# Side-chain swaps in a minibinder for tRNA-specific adenosine deaminase

The target was a tRNA-specific adenosine deaminase from Actinomycetes, an enzyme of the kind that converts adenosine to inosine in tRNA.

Target sequence: MPNATPPAWLTERLTQTVALATAEVHAGGIPFAGLVVDDTGTVLGSGVNRVRAHRDPTAHAEIVALREAAREHGPDALAGTTLLASGEPCPLCYVTALWSGVSRIVFATDRHAAASAGFDYASSYDLFAVPVEQWRLSPLHLPVEGAQEPFRTWLTR

Starting binder, 63 residues in three helices: MNEEKRKQFIEFFKETAEPSGNERYDERIIKGYVAFIESFTDEQLEIFVKQFEEAFDEWLDEQ

Structure prediction before any mutation:
């Protein structure tokens, strides 16, 4: 099967997402960020982890980004959008994106690489009997230059 | 066997998930979370609860 070439804005926005995650570590947070973008690459929402800060166990970076997009643009604006994540979303974030109407998830660093940096959520995928590549919402792992930088910054902090 | 834990975990999610600022969106999402957790086998529930273990234990101590 031929693979579609991603639009150039996709790489640019994913690189931006990675830079946000790196900036968050410099601010004392963990190395995760999310962006919600429309089909032209316009940013509708952004987020970093707020689980501890807000005592909200659902406040992963991706979910914070989705909440901002819904607040600022209404829930109907999320249909057809792309969720960009610096680190591979956990299962909660995958299903939240699905129910939000997101059409695509793209991430820079997979769950195994995140585990090597001390963020081990890979076993959470035992929740699902079916590989995530077969789900209705088909995530794309897109390597970008600097994808590991938030995690390297974390490890050298 | 985990019926009480499932009910408590659902309430934990409903109480702690922050509103987005859009009520229609929030209603859709929380309904999704509840349905998702209700669909779990006991094994799936244990796996998922482990992801939130510290926060859930704190919340339980406050109840």
């Amino acid at each position: 099967m031929p693979n579609a070439t991603p639009p150039a804005w996709l790489t640019e926005r994913l690189t931006q997402t990675v830079a946000l995650a790196t900036a968050e570590v410099h601010a004392g947070g963990i190395p995760f960020a999310g962006l919600v973008v429309d089909d032209t690459g316009t940013v509708l929402g952004s987020g970093v982890n707020r689980v501890r800060a807000h005592r909200d166990p659902t406040a992963h970076a991706e979910i914070v980004a989705l909440r901002e997009a819904a607040r600022e643009h209404g829930p109907d604006a999320l249909a057809g959008t792309t969720l960009l994540a610096s680190g591979e979303p956990c299962p909660l974030c995958y299903v939240t994106a699905l129910w939000s109407g997101v059409s695509r998830i793209v991430f820079a660093t997979d769950r195994h690489a995140a585990a090597s940096a001390g963020f081990d959520y890979a076993s959470s995928y035992d929740l699902f009997a079916v590989p995530v590549e077969q789900w209705r919402l088909s995530p794309l792992h897109l390597p970008v230059e600097g994808a590991q930088e938030p995690f390297r910054t974390w490890l050298t902090r | 066997m985990n019926e009480e834990k499932r009910k408590q975990f659902i309430e934990f999610f409903k109480e702690t998930a922050e509103p987005s600022g859009n009520e229609r969106y929030d209603e859709r999402i929380i309904k999704g979370y509840v349905a998702f957790i209700e669909s779990f086998t006991d094994e799936q529930l244990e796996i998922f609860v482990k992801q939130f273990e510290e926060a859930f234990d704190e919340w339980l101590d406050e109840q």

The site combined a polar region around the target's H54, D56 and R67 with a largely hydrophobic surface including L92, V95, W99 and L127. Every structure and binding effect described here was computed, not measured. Each trial was compared with the template, meaning the best design up to that point.

## Trial 1: E18W

The predicted effect of E18W was strongly negative. In the binder's first loop, E18 had hydrogen-bonded to the target's H54 and, through backbone bonds, to D56 and R67. The variant could not be placed reliably, perhaps because a bulky indole cannot stand in for a carboxylate here.

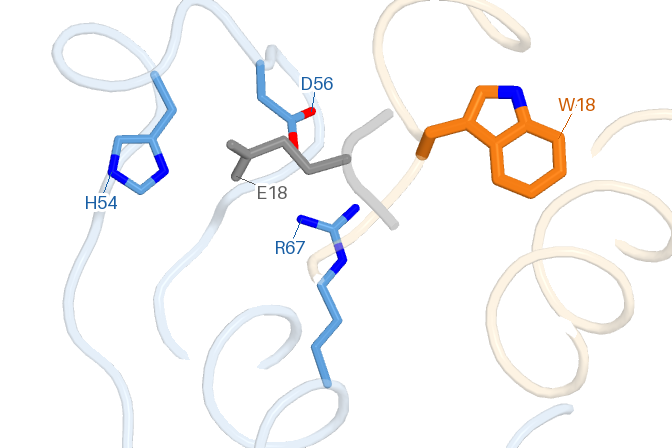
E18W overlaid on the template's pose, with the old side chain gray, the new one orange and the target's H54, D56 and R67 blue. Throughout, dashed lines are the polar contacts of just the one model drawn; some don't hold up in repeat predictions, and the text doesn't count them.

## Trial 2: E62D

Swapping E62 for aspartate left predicted binding about the same. The shorter side chain, near the end of helix 3, lost a salt bridge to the target's R55, so that pairing appeared dispensable. The template was unchanged.

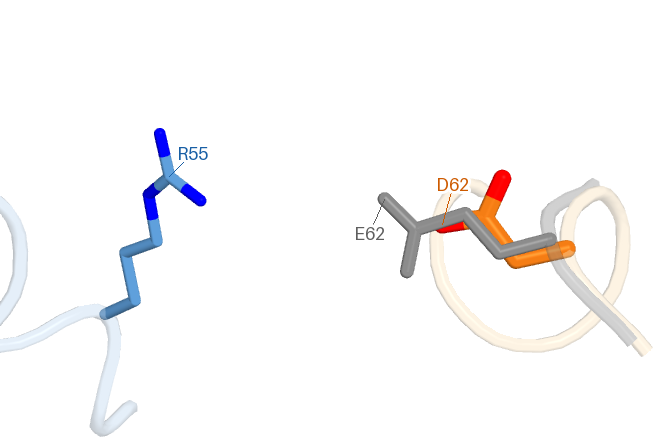
E62D with the target's R55.

## Trial 3: E18D

With E18D, the binder was predicted to bind far more weakly, and its position became uncertain. Aspartate keeps the charge but is one methylene shorter, and may have fallen short of the target's H54. Together with E18W, this suggested that both reach and chemistry mattered, so E18 stayed.

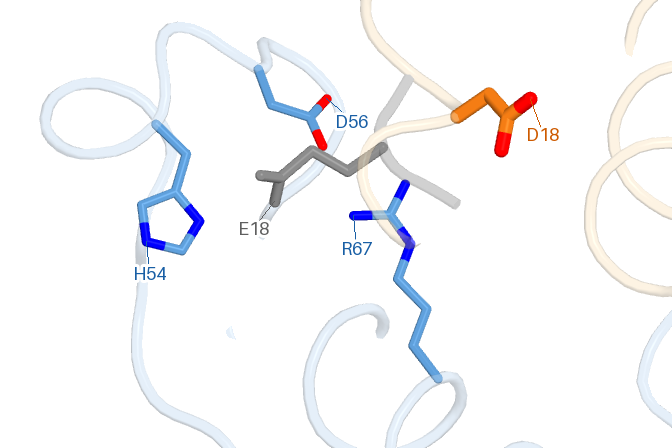
E18D overlaid on the template's pose, beside the target's H54, D56 and R67.

## Trial 4: A17P

A17P had a positive predicted effect and entered the template. Both residues only grazed the target's D56, T58 and R67, and the neighboring E18 lost its backbone hydrogen bond to R67, so contacts did not explain the gain. Proline restricts the backbone and may have steadied the loop in a suitable shape.

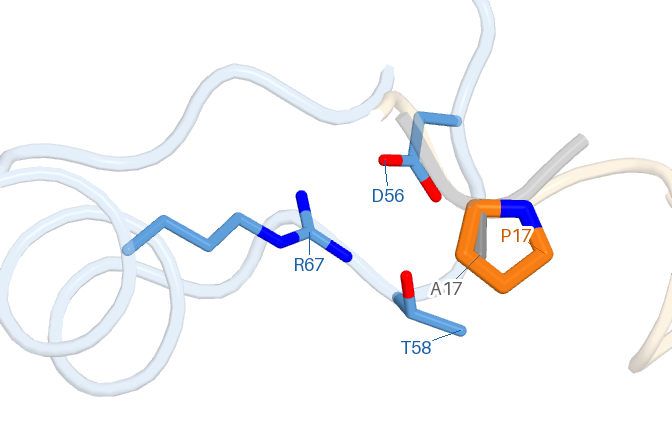
A17P near the target's D56, T58 and R67.

## Trial 5: T16V and Y25W

This pair was predicted to bind more tightly, and both swaps were carried forward. In helix 1, valine lay against the target's P57 as threonine had, with a methyl replacing the hydroxyl. In helix 2, tryptophan kept tyrosine's contacts with the target's R67, A70 and P75 and its hydrogen bond to S100, while trading packing against L78 and S100 for L66 and T96. The binder's R28 lost its hydrogen bond to the target's W99 backbone. Better nonpolar burial could explain the gain, but neither swap was tested alone.

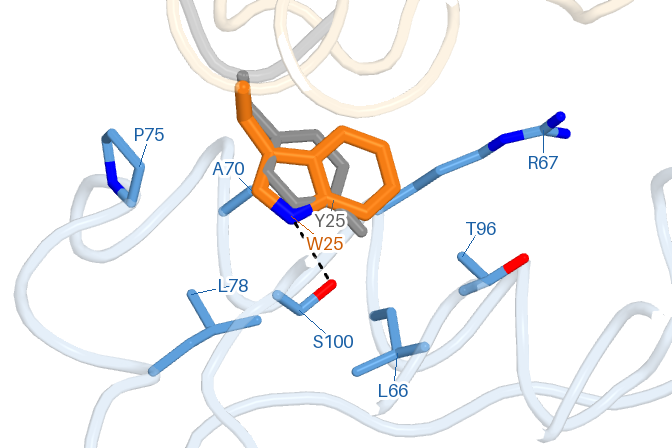
Y25W among the target's L66, R67, A70, P75, L78, T96 and S100.

## Trial 6: P17K

The predicted effect of P17K was sharply negative, with no dependable placement on the target. Proline had made only glancing contact, so lost packing was an unlikely cause. Lysine is longer than either alanine or proline and may have crowded the loop or been repelled by the target's R67. P17 remained.

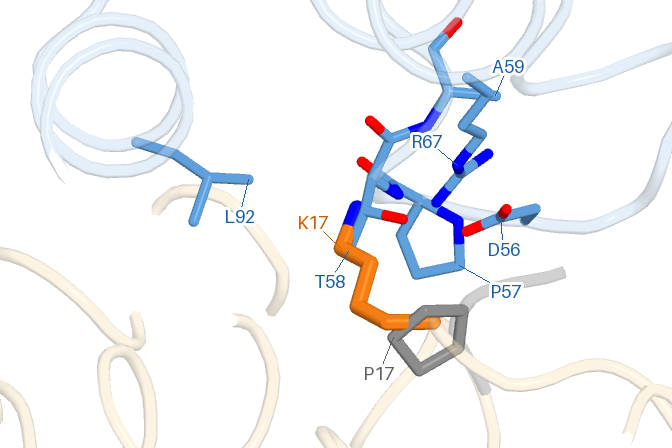
P17K overlaid on the template's pose, near the target's D56, P57, T58 and R67.

## Trial 7: G32V and E58D

Together, G32V and E58D were predicted to bind much more weakly and were dropped. The binder's G32, in helix 2, had just brushed the target's W99, while its E58, in helix 3, had no lasting contact. The variant's position was uncertain. Valine may have crowded W99, though aspartate could also have destabilized its helix.

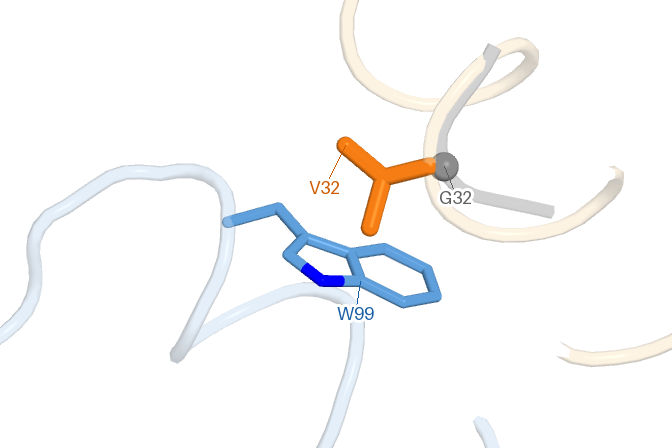
G32V overlaid on the template's pose, beside the target's W99.

## Trial 8: S20E and F40I

These swaps had a large negative predicted effect and were not kept. The binder's S20 had rested against the target's R67 and made a backbone hydrogen bond to R71, while F40, in the second loop, lay on L127. Glutamate might seem suited to nearby arginines, but no reliable complex emerged. Either its extra length or the loss of the aromatic ring could have been responsible.

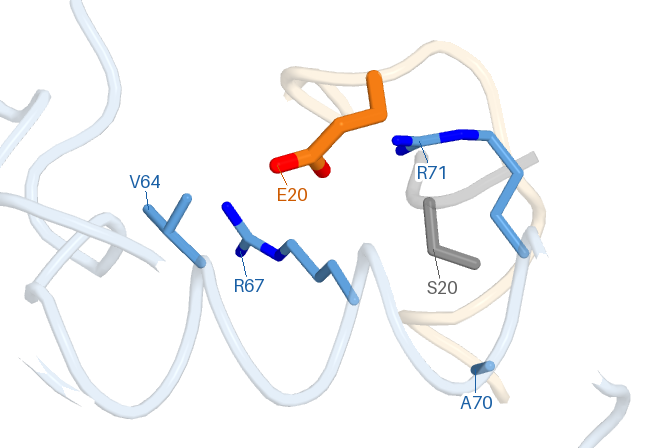
S20E overlaid on the template's pose, near the target's R67, A70 and R71.

## Trial 9: F36M

Predicted binding hardly moved with F36M. In helix 2, phenylalanine had touched the target's V95, W99, L127 and F128, whereas methionine kept only V95 and W99. A flexible hydrophobic chain seemed an adequate substitute, but the template kept F36.

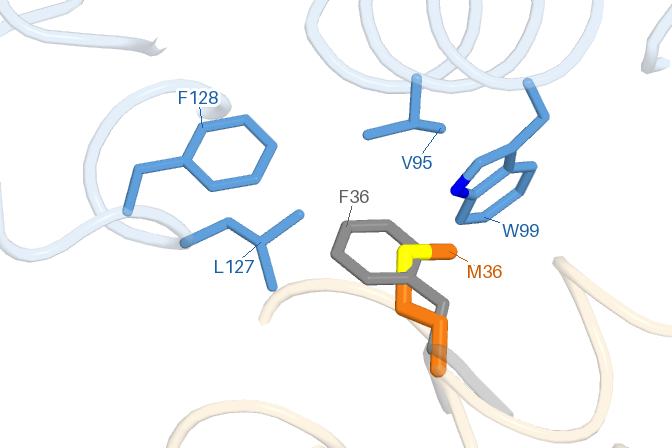
F36M with the target's V95, W99, L127 and F128.

## Trial 10: N22P

The N22P variant was predicted to bind far more weakly and was set aside. Asparagine, just before helix 2, had leaned on the target's A70 and P75, but with proline the binder could not be positioned with confidence. Proline lacks a backbone NH and may have forced an unsuitable turn here.

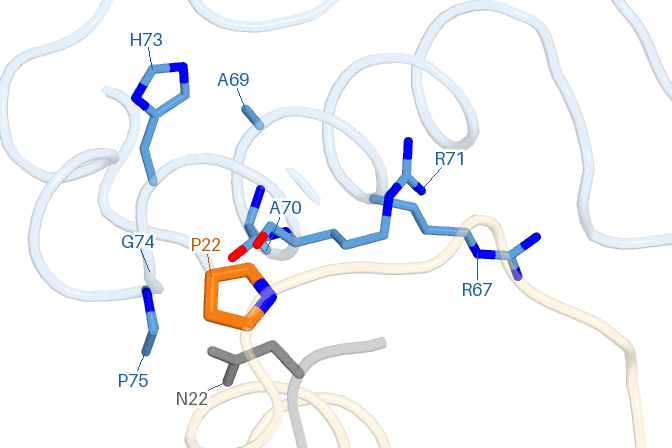
N22P overlaid on the template's pose, near the target's A70, R71, G74 and P75.

## Trial 11: F36W

With F36W, the binder was predicted to bind more tightly, and this became the template. Tryptophan retained the target's V95, W99, L127 and F128 and also reached P91 and L92, although the binder's Q51 eased away from the target's S124. The larger ring probably filled hydrophobic space that phenylalanine and methionine had left open.

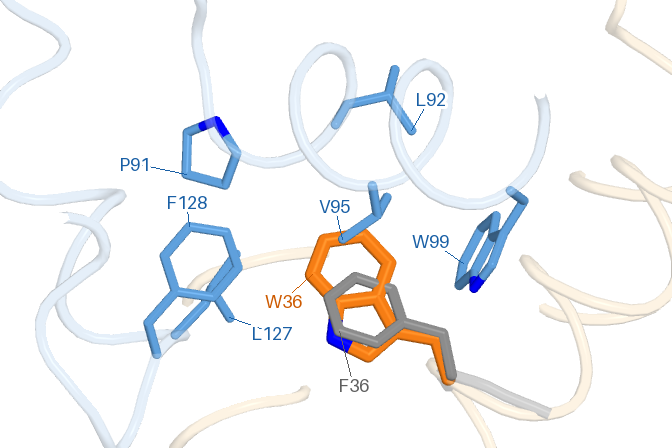
F36W among the target's P91, L92, V95, W99, L127 and F128.

## Trial 12: K7E and R24E

The predicted effect of these charge reversals was neutral, and neither was adopted. Position 7, in helix 1, made no persistent target contact before or after. In helix 2, E24 still lay against the target's P75 but lost arginine's salt bridge to D76, which suggested that this bridge contributed little.

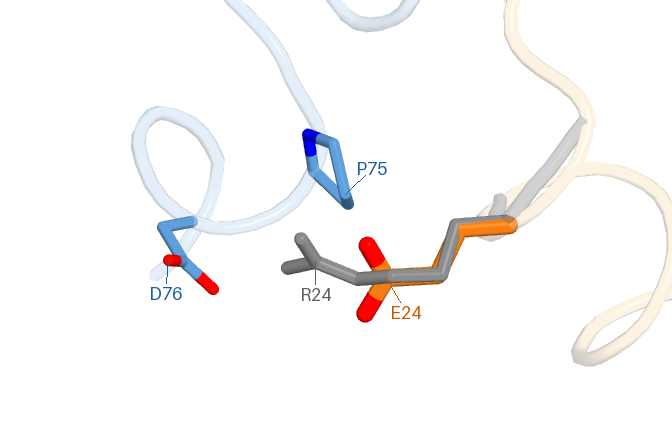
R24E beside the target's P75 and D76.

## Trial 13: N22S and D61E

N22S with D61E made little predicted difference, so the template stood. Serine kept the target's A70 but lost P75, while position 61, in helix 3, had no stable contact either way. Tolerance of serine supported the idea that proline's problem at position 22 lay in the backbone.

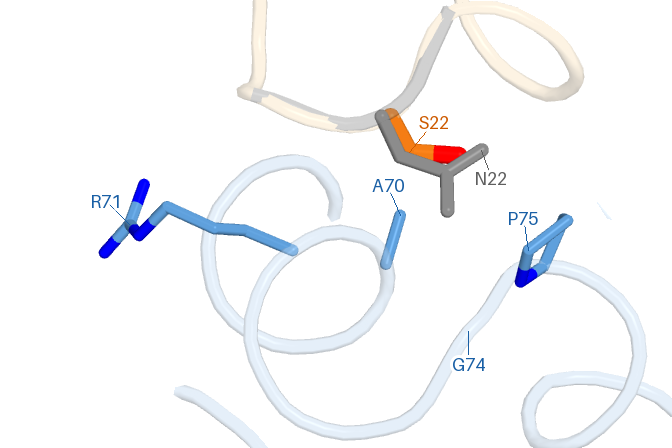
N22S near the target's A70, R71, G74 and P75.

## Trial 14: W25F and F52H

For W25F with F52H, the predicted effect was strongly negative, and both were discarded. Phenylalanine cannot make the hydrogen bond to the target's S100 that tyrosine and tryptophan had both supplied. Histidine added polarity in helix 3, where F52 had covered the target's nonpolar P57 and L92. The variant's placement was unreliable, and either swap could have been the cause.

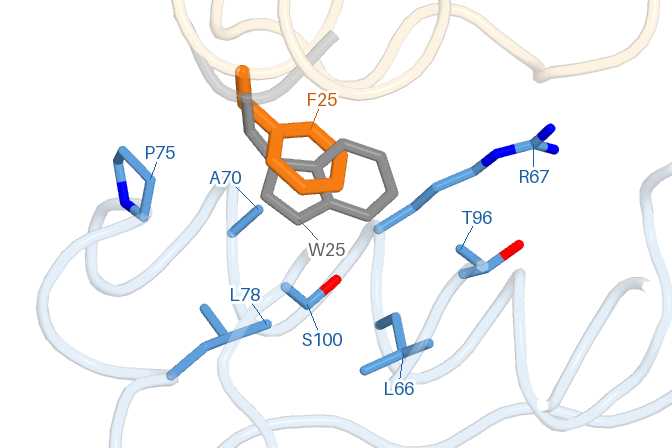
W25F overlaid on the template's pose, among the target's L66, R67, A70, P75, T96 and S100.

## Trial 15: Q51D

Q51D left predicted binding essentially unchanged and was not retained. This helix 3 glutamine had only skimmed the target's S124 and L127, and aspartate skimmed S124 alone, as might be expected of a peripheral position.

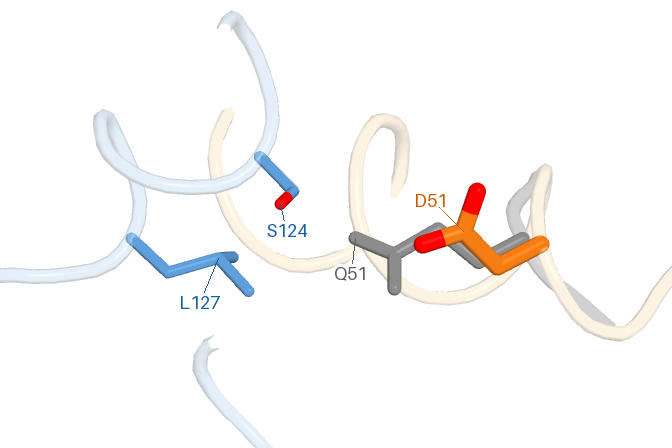
Q51D near the target's S124 and L127.

## Trial 16: R28Y and Q44I

The binder carrying R28Y and Q44I was predicted to bind much more weakly and was not taken forward. R28, in helix 2, had lightly touched the target's P75, W99 and S100. Q44, in helix 3, had rested on L127 and hydrogen-bonded to its backbone, a bond isoleucine's side chain cannot make. That loss or tyrosine's bulk might explain the result, but no trustworthy complex was available to distinguish them.

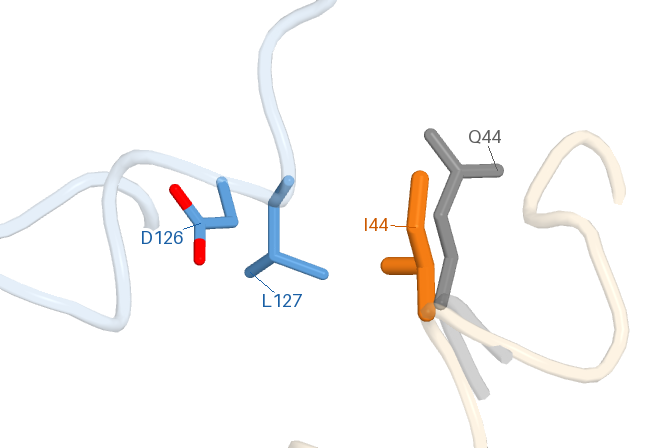
Q44I overlaid on the template's pose, beside the target's D126 and L127.

## The overall best design

The best design came from trial 11 and carried T16V, A17P, Y25W and F36W. It was predicted to bind far more tightly than the start, with a confidently modelled interface.

Final sequence: MNEEKRKQFIEFFKEVPEPSGNERWDERIIKGYVAWIESFTDEQLEIFVKQFEEAFDEWLDEQ

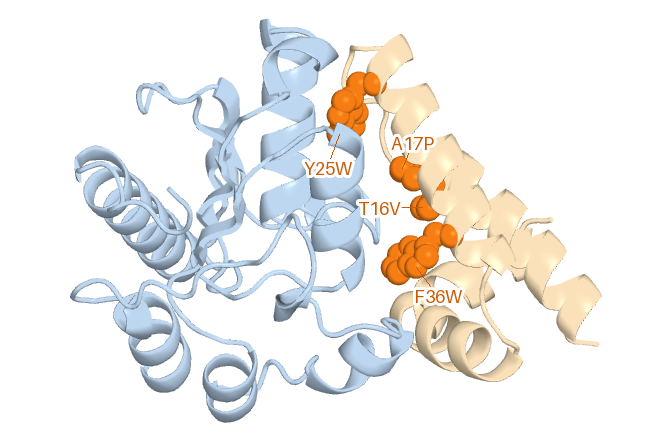
The final complex, with the target pale blue, the binder pale orange and side chains that differ from the start as orange spheres.

## What this target wants from a binder

The predictions favored large aromatics on binder helix 2: tryptophan at 36 across the target's hydrophobic surface, and a ring at 25 able to hydrogen-bond to the target's S100. Around them, the binder's I29 and Y33 covered the target's T96 and W99, while F13, V16 and F52 lined the region around P57 and L92. The binder's F40, Q44, I47 and F48 gathered on the target's L127, with Q44 supplying a hydrogen bond. These supporting positions were never varied alone.

In the binder's first loop, the predictions favored proline at 17, glutamate at 18 and a small polar residue at 22. They argued against lysine at 17, aspartate or tryptophan at 18, and proline at 22. Paired swaps gave less certain warnings against enlarging positions 20 and 32, placing tyrosine at 28, removing hydrogen-bonding groups at 25 and 44, or replacing the phenylalanines at 40 and 52. The salt bridges from binder positions 24 and 62 appeared optional, with shape and nonpolar packing seeming to matter more to predicted binding.